A nanobody against a HicA family toxin of Piscirickettsia salmonis

A protein surface that mixes positive charge with exposed hydrocarbon poses a chemical problem: a binder must cover the nonpolar groups without leaving the neighboring charges stripped of water and unpaired. The site studied here, on a type II toxin-antitoxin system HicA family toxin from Piscirickettsia salmonis, was such a surface. Its strands and an adjoining loop presented arginine, lysine and histidine beside isoleucine, leucine and proline, while a helix supplied further lysines.

Target sequence: MWFLLLSDKLDYNINIVTELMPISGKSVIRQLEKYGWKHTRTSGSHHIMKKQGLPPISVPVHANRDLGRGILKKIEKATGVTFE

Starting nanobody (VHH) sequence: QVQLQESGGGLVQAGGSLRLSCAASGSNVSKYNRTWYRQAPGKQREWVATMMFDNEAFYASSVEGRFTLSRDNAKNTVYLQMNSLKPEDTAVYYCNLARGADEYWGQGTQVTVSS

Backbone model:
Amino acid sequence: MWFLLLSDKLDYNINIVTELMPISGKSVIRQLEKYGWKHTRTSGSHHIMKKQGLPPISVPVHANRDLGRGILKKIEKATGVTFE
Amino acid sequence: QVQLQESGGGLVQAGGSLRLSCAASGSNVSKYNRTWYRQAPGKQREWVATMMFDNEAFYASSVEGRFTLSRDNAKNTVYLQMNSLKPEDTAVYYCNLARGADEYWGQGTQVTVSS
């Protein structure tokens, strides 16, 4: 069975999680700033972001390269932000 | 896989101190943030403090100056020293480790601060 014959919402939910748009670390930081996250410092390639009441997060920045999907999912889960 | 075990909770009078421990098992656990959360009855779970992967500590404003994080690399354990405890600190304290998209949680340890 290479694919489902009928589209189910449960299967689409799984696929939605895995089909995030490609986005760079720089763009994620800019969008996070719109949602009240502030850049505090950098540790190597990681930019540390803070928002009151939430744990700090790190966003890796490698020029204009896109974030890996696993890292992007982690940031979305930790912040509640969906990136575009 | 990673397993987390909290310990050190108990009953203490206001103004007292406790030290919580979060022991981690699993490979390469020191490369990831270790975070403390707490949840009081009827309230949402709230962030308390995070030991970052680079060993810098961050604290919620409600605990800053009273709580201190430290780490013992030989035991893969992060400690939360809680001083000047208040009744508002009463909660179940949970340890968290995030590795990529996966999160690992301990079972929690109860802290009760009486007046």

All structures and binding effects described here were predicted by computation, and none was measured. Residues are numbered sequentially along each chain, not by an antibody scheme, and every mutation was in the binder.

In the starting model, the binder's framework residues Tyr37 and Trp47 lay against the target loop around Pro55. CDR2 covered the target's strands and Pro56, and Glu103 of CDR3 formed a salt bridge with target Lys77.

1. The first trial, N33D, changed a CDR1 asparagine that only grazed target Pro56. The variant scored above the starting design and was carried forward. Asp33 made no persistent contact with the target, so contacts did not explain the gain, although added negative charge may have suited this basic surface.

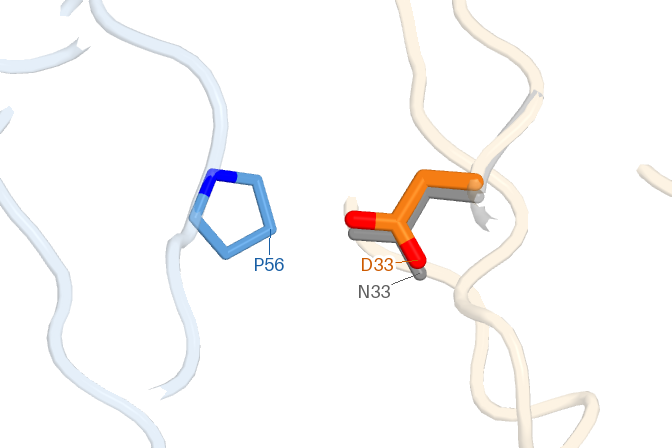
N33D near target Pro56, with the old side chain in gray, the new one in orange and target residues in blue. The close-ups each come from a single predicted structure, whose polar contacts are dashed; the text follows the consensus of the predictions, so the two can differ.

2. T50P replaced a CDR2 threonine that rested against target Pro56. The result scored far below the best design so far, and no reliable binding arrangement emerged. Proline lacks a backbone NH and restricts the main chain, so it may have distorted the strand leading into CDR2.

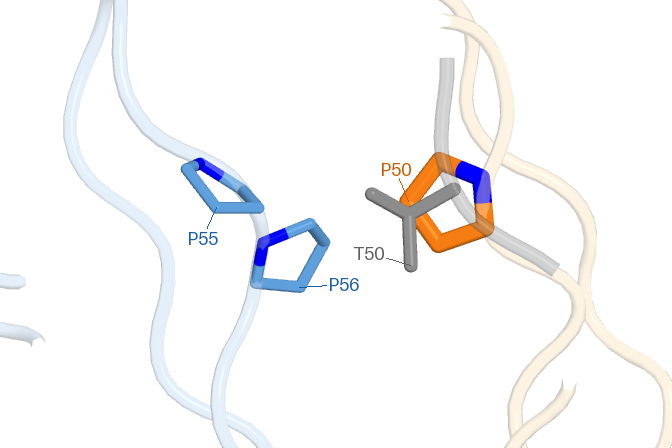
T50P beside target Pro55 and Pro56.

3. F58Y added a hydroxyl to a CDR2 ring that contacted target Ile48, Lys50 and Pro56. This variant was expected to be a stronger binder, and the mutation was kept. Tyr58 stayed against Lys50 and Pro56 and hydrogen-bonded to target Arg41, while the Ile48 contact and the salt bridge from binder Glu56 to Arg41 disappeared. Tyrosine probably suited the position because it offered a nonpolar face and a polar tip together.

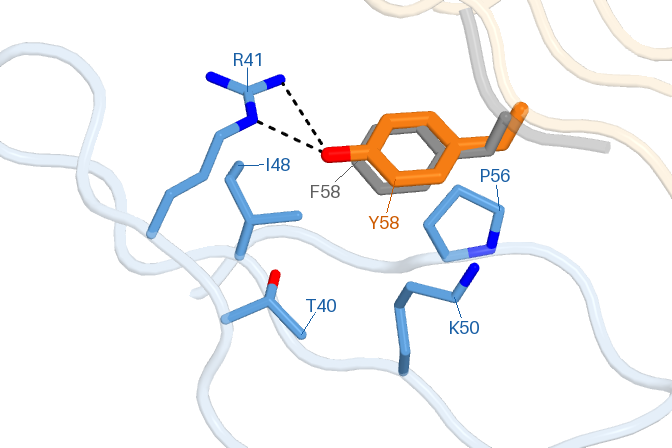
F58Y among target Arg41, Ile48, Lys50 and Pro56.

4. In CDR2, F53R put arginine in place of a phenylalanine lying against target Ser43, His46 and Ile48. It scored below the best design so far. Arg53 hydrogen-bonded to His46 but lost the ring's packing, and binder Tyr37 parted from target Pro55. The hydrogen bond apparently did not repay the lost nonpolar cover.

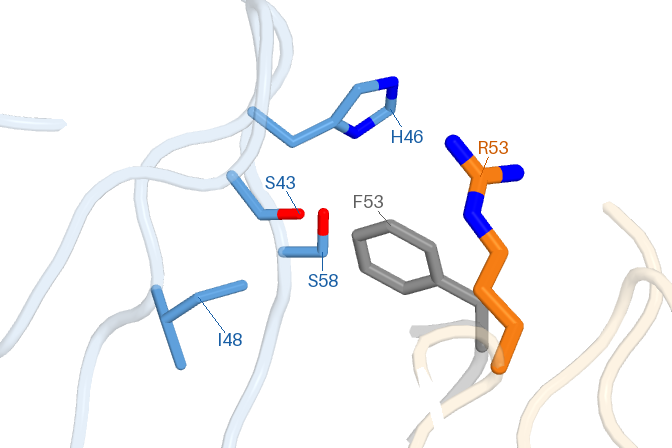
F53R with target Ser43, His46 and Ile48.

5. M52V shortened a CDR2 methionine that reached target Ile48, Pro56 and Ile57. A weaker binder was predicted. Val52 merely brushed target Arg41, Ile48 and Pro56, and binder Tyr37, Phe53 and Glu103 lost their respective links to Pro55, Ile48 and Lys77. The short, branched side chain probably could not fill the space, loosening the wider interface.

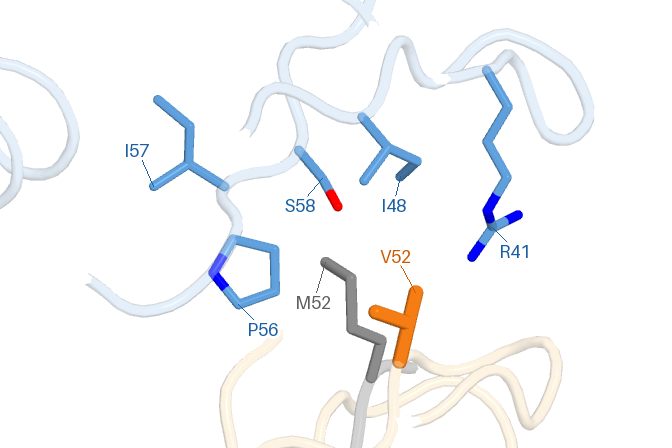
M52V facing target Ile48, Pro56 and Ile57.

6. This trial combined F53L, E56Q and E103D. The binder's Phe53 had covered target Ser43, His46 and Ile48, its Glu56 had leaned on Arg41, and its Glu103 had paired with Lys77. The combination scored far below the best design so far. Gln56 and Asp103 retained their partners, whereas Leu53 held no lasting contact. That made the missing ring the likeliest cause, though this trial could not separate the mutations.

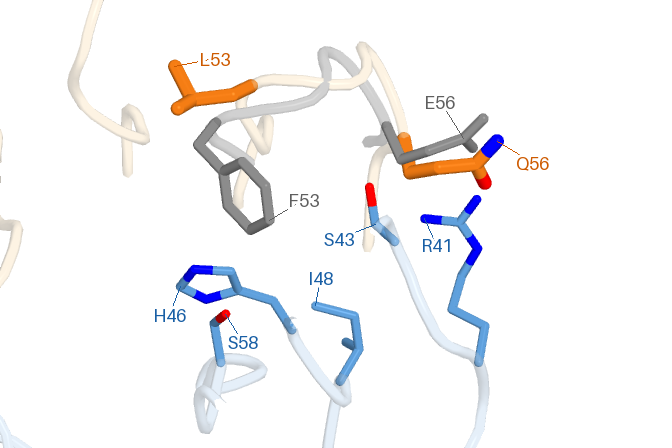
F53L and E56Q near target Arg41, Ser43, His46 and Ile48.

7. Y58R replaced the tyrosine that hydrogen-bonded to target Arg41 and lay across Lys50 and Pro56. The variant was expected to be a much weaker binder. Arg58 still touched Lys50 and Pro56, but it lost the hydrogen bond and brought positive charge close to the lysine. The nanobody shifted and its Tyr37 left target Pro55, plausibly through charge repulsion.

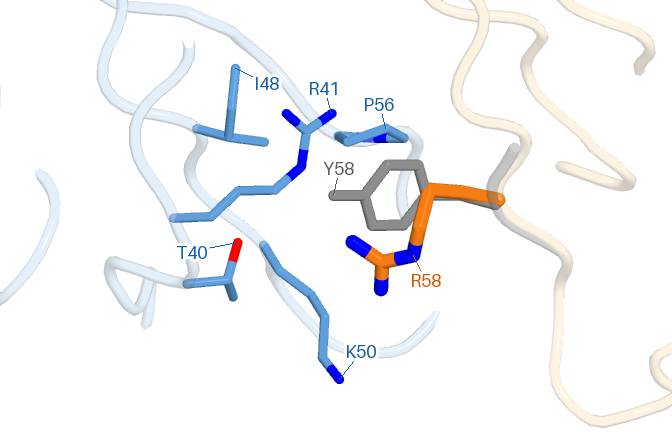
Y58R among target Arg41, Lys50 and Pro56.

8. T50P, E56D and Y58M together altered binder residues that touched target Pro56 (Thr50), Arg41 (Glu56), and both of these along with Lys50 (Tyr58). The design scored far below the best so far and could not be placed on the target with confidence. T50P alone had done the same in trial 2, so little could be learned about the other mutations.

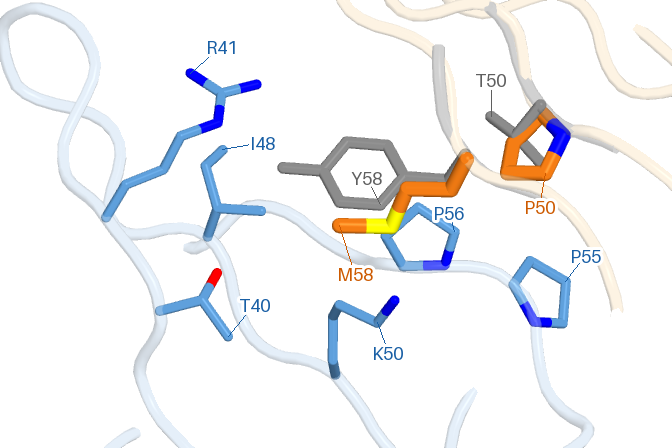
Y58M and T50P near target Arg41, Lys50 and Pro56, with the variant laid onto the earlier design's pose.

9. The next trial combined E56V, A98D and A101V. Binder Glu56 had rested on target Arg41, while in CDR3 Ala98 had skimmed target Lys74, and Ala101 had lightly met Gly70, Lys73 and Lys74. The variant scored above the best design so far, and all three mutations joined N33D and F58Y. Asp98 lay against Lys74, made a backbone hydrogen bond with it and formed a salt bridge with Lys77. Val56 kept the Arg41 contact, and Val101 only grazed Gly70. An acid beside the helix lysines was a plausible source of the gain, but no variant isolated it.

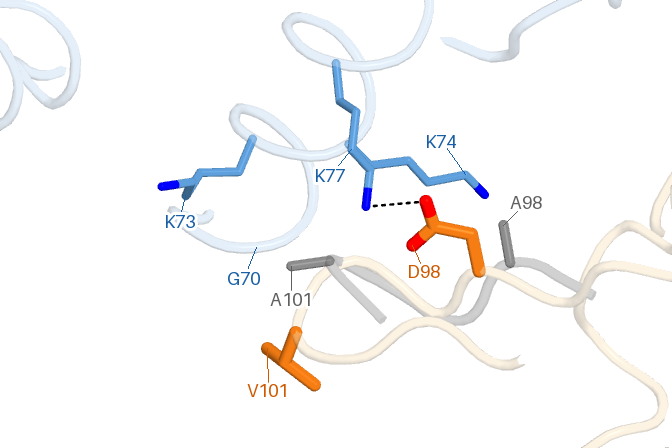
A98D and A101V beside target Gly70, Lys73, Lys74 and Lys77.

10. T50H, V56I and Y58R changed the binder's threonine against target Pro56, its valine against Arg41, and its tyrosine spanning Arg41, Lys50 and Pro56. A much weaker binder was predicted, with no dependable model of the complex. Arg58 had already been unfavorable alone, and a bulky His50 may have added crowding, but their shares remained unknown.

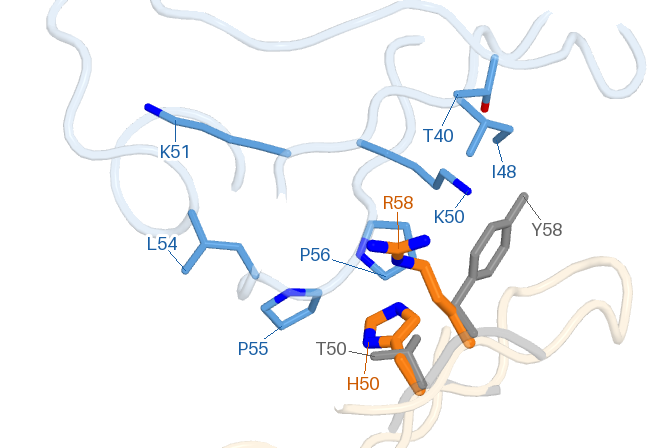
Y58R and T50H near target Ile48, Lys50, Pro55 and Pro56.

11. V56K, Y58W and D98E were tried together. In the binder, Val56 had touched target Arg41, Tyr58 had engaged Arg41, Lys50 and Pro56, and Asp98 had held Lys74 and Lys77. This design scored below the best so far. Lys56 set a positive charge beside Arg41, and Trp58 kept the packing but not the hydrogen bond. Glu98 formed a salt bridge with Lys74 instead of Lys77 and lost the backbone hydrogen bond, while binder Val101 settled against target Gly70. Any of the three mutations could have contributed to the decline.

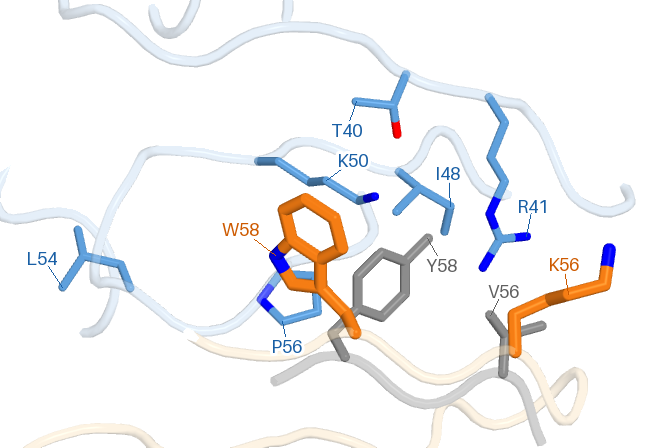
Y58W and V56K with target Arg41, Lys50 and Pro56.

12. M52Q exchanged the methionine lying on target Ile48 and Pro56 for a polar residue of similar length. The variant was expected to be a weaker binder. Gln52 preserved both contacts and added a hydrogen bond to target Arg41, so the contacts alone did not explain the decline. Burying an amide against hydrocarbon may have cost more than the bond returned.

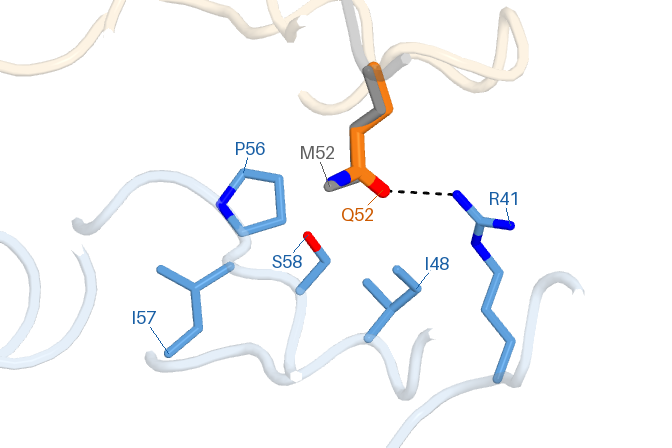
M52Q among target Arg41, Ile48 and Pro56.

13. F53L, now on its own, removed the ring that covered target Ser43, His46 and Ile48. It scored far below the best design so far. Leu53 again found no stable contact, and a new contact between binder Tyr58 and Ile48 did not compensate. This mutation could therefore account for the outcome of trial 6, and it suggested that the patch needed a broad, flat side chain beyond mere hydrophobicity.

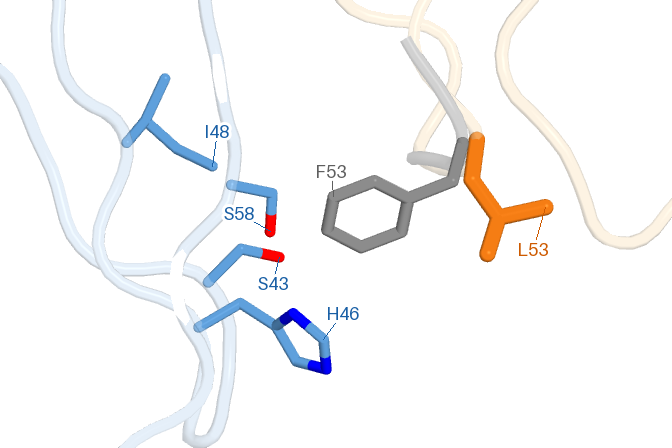
F53L facing target Ser43, His46 and Ile48.

14. D54E lengthened a CDR2 aspartate that formed a salt bridge with target Arg41 and a hydrogen bond with Ser43. The prediction was for a much weaker binder. Glu54 lost both bonds, instead touching Ser43 and hydrogen-bonding to target His46 and Ser58. Binder Tyr58 gained contact with Ile48, but Phe53 lost all its packing. With charge unchanged, the extra methylene probably misplaced the carboxylate and dislodged the neighboring ring.

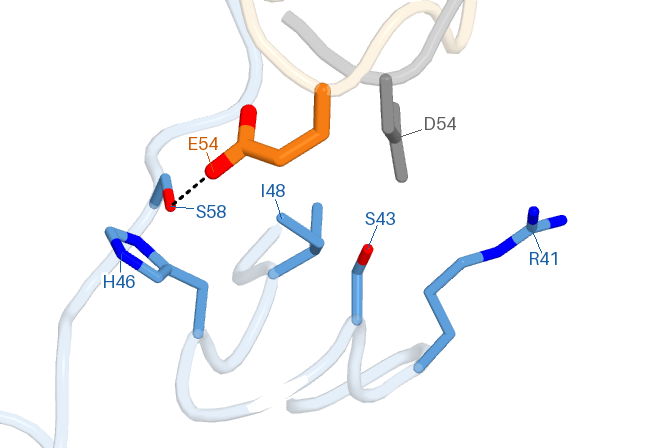
D54E with target Arg41, Ser43, His46 and Ser58.

15. F53Y placed a hydroxyl on the ring that sat against target Ser43, His46 and Ile48. The variant scored below the best design so far. Tyr53 retained contact with His46 only. Unlike the hydroxyl added at binder position 58, this one found no hydrogen-bond partner and may have pushed the ring out of place.

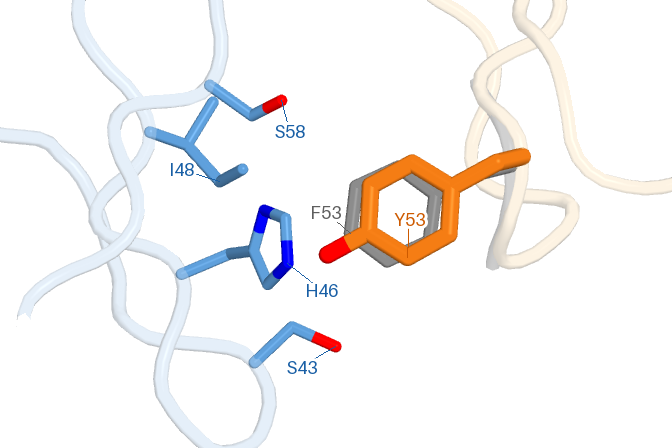
F53Y beside target Ser43, His46 and Ile48.

16. This trial joined D54S, Y58E and G100N. Binder Asp54 had bonded to target Arg41 and Ser43, Tyr58 had engaged Arg41, Lys50 and Pro56, and Gly100 of CDR3 had brushed Gly70 and Lys74. The design scored far below the best so far. Glu58 formed salt bridges with Arg41 and Lys50, and binder Met52 and Ala57 gained contacts with the target's strands. However, Ser54 only skimmed Ser43, and Asn100 only grazed target Ile71 and Lys74. Binder Phe53 left Ser43 and Ile48, and Asp98 lost its backbone hydrogen bond. The new salt bridges apparently could not offset these losses, though no single mutation could be blamed.

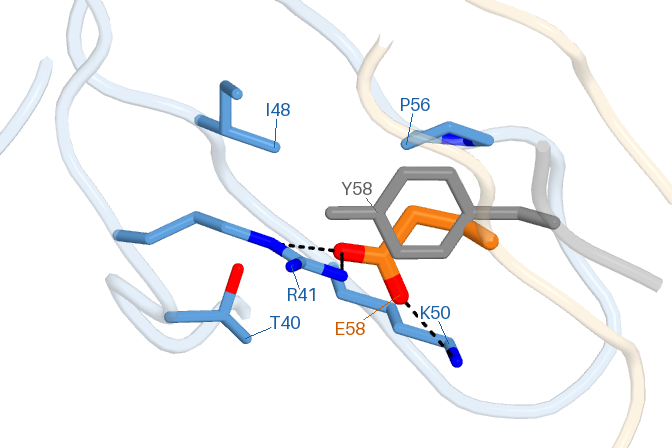
Y58E among target Arg41, Lys50 and Pro56.

The best design overall came from trial 9 and carried N33D, E56V, F58Y, A98D and A101V. It scored far above the starting nanobody, and its interface was modelled with confidence.

Final sequence: QVQLQESGGGLVQAGGSLRLSCAASGSNVSKYDRTWYRQAPGKQREWVATMMFDNVAYYASSVEGRFTLSRDNAKNTVYLQMNSLKPEDTAVYYCNLDRGVDEYWGQGTQVTVSS

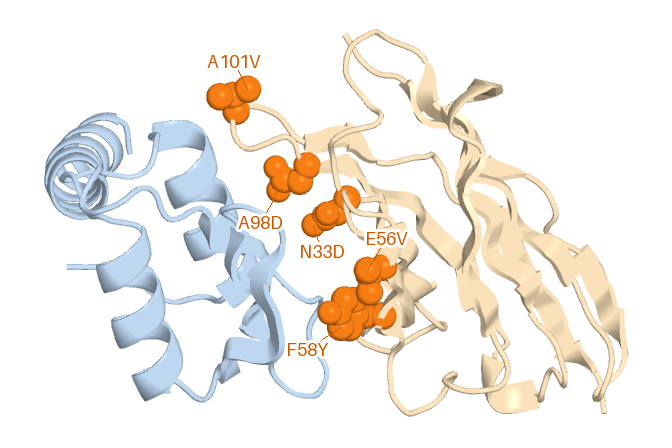
The final complex, with the target in pale blue, the binder in pale orange and the side chains that differ from the start as orange spheres.

Against this target, the predictions favored a nonpolar center flanked by well-placed acids. The binder's Tyr37, Trp47 and Thr50 covered the target loop from Gly53 to Pro56. Binder position 52 was best served by a long, nonpolar methionine over Ile48 and Pro56, position 53 by phenylalanine over Ser43, His46 and Ile48, and position 58 by tyrosine, which combined packing with a hydrogen bond to Arg41. Position 54 favored the short aspartate that linked target Arg41 and Ser43, whereas position 56 accepted an uncharged valine. Binder Asp98 and Glu103 met the helix lysines, and an acid was also favored at position 33 without direct contact.

The predictions argued against proline at binder position 50, a shorter or polar residue at 52, any tested replacement of Phe53 or Asp54, and positive charge near target Lys50 and perhaps Arg41. New hydrogen bonds and salt bridges were not favored when they cost the nonpolar cover of the target's strands.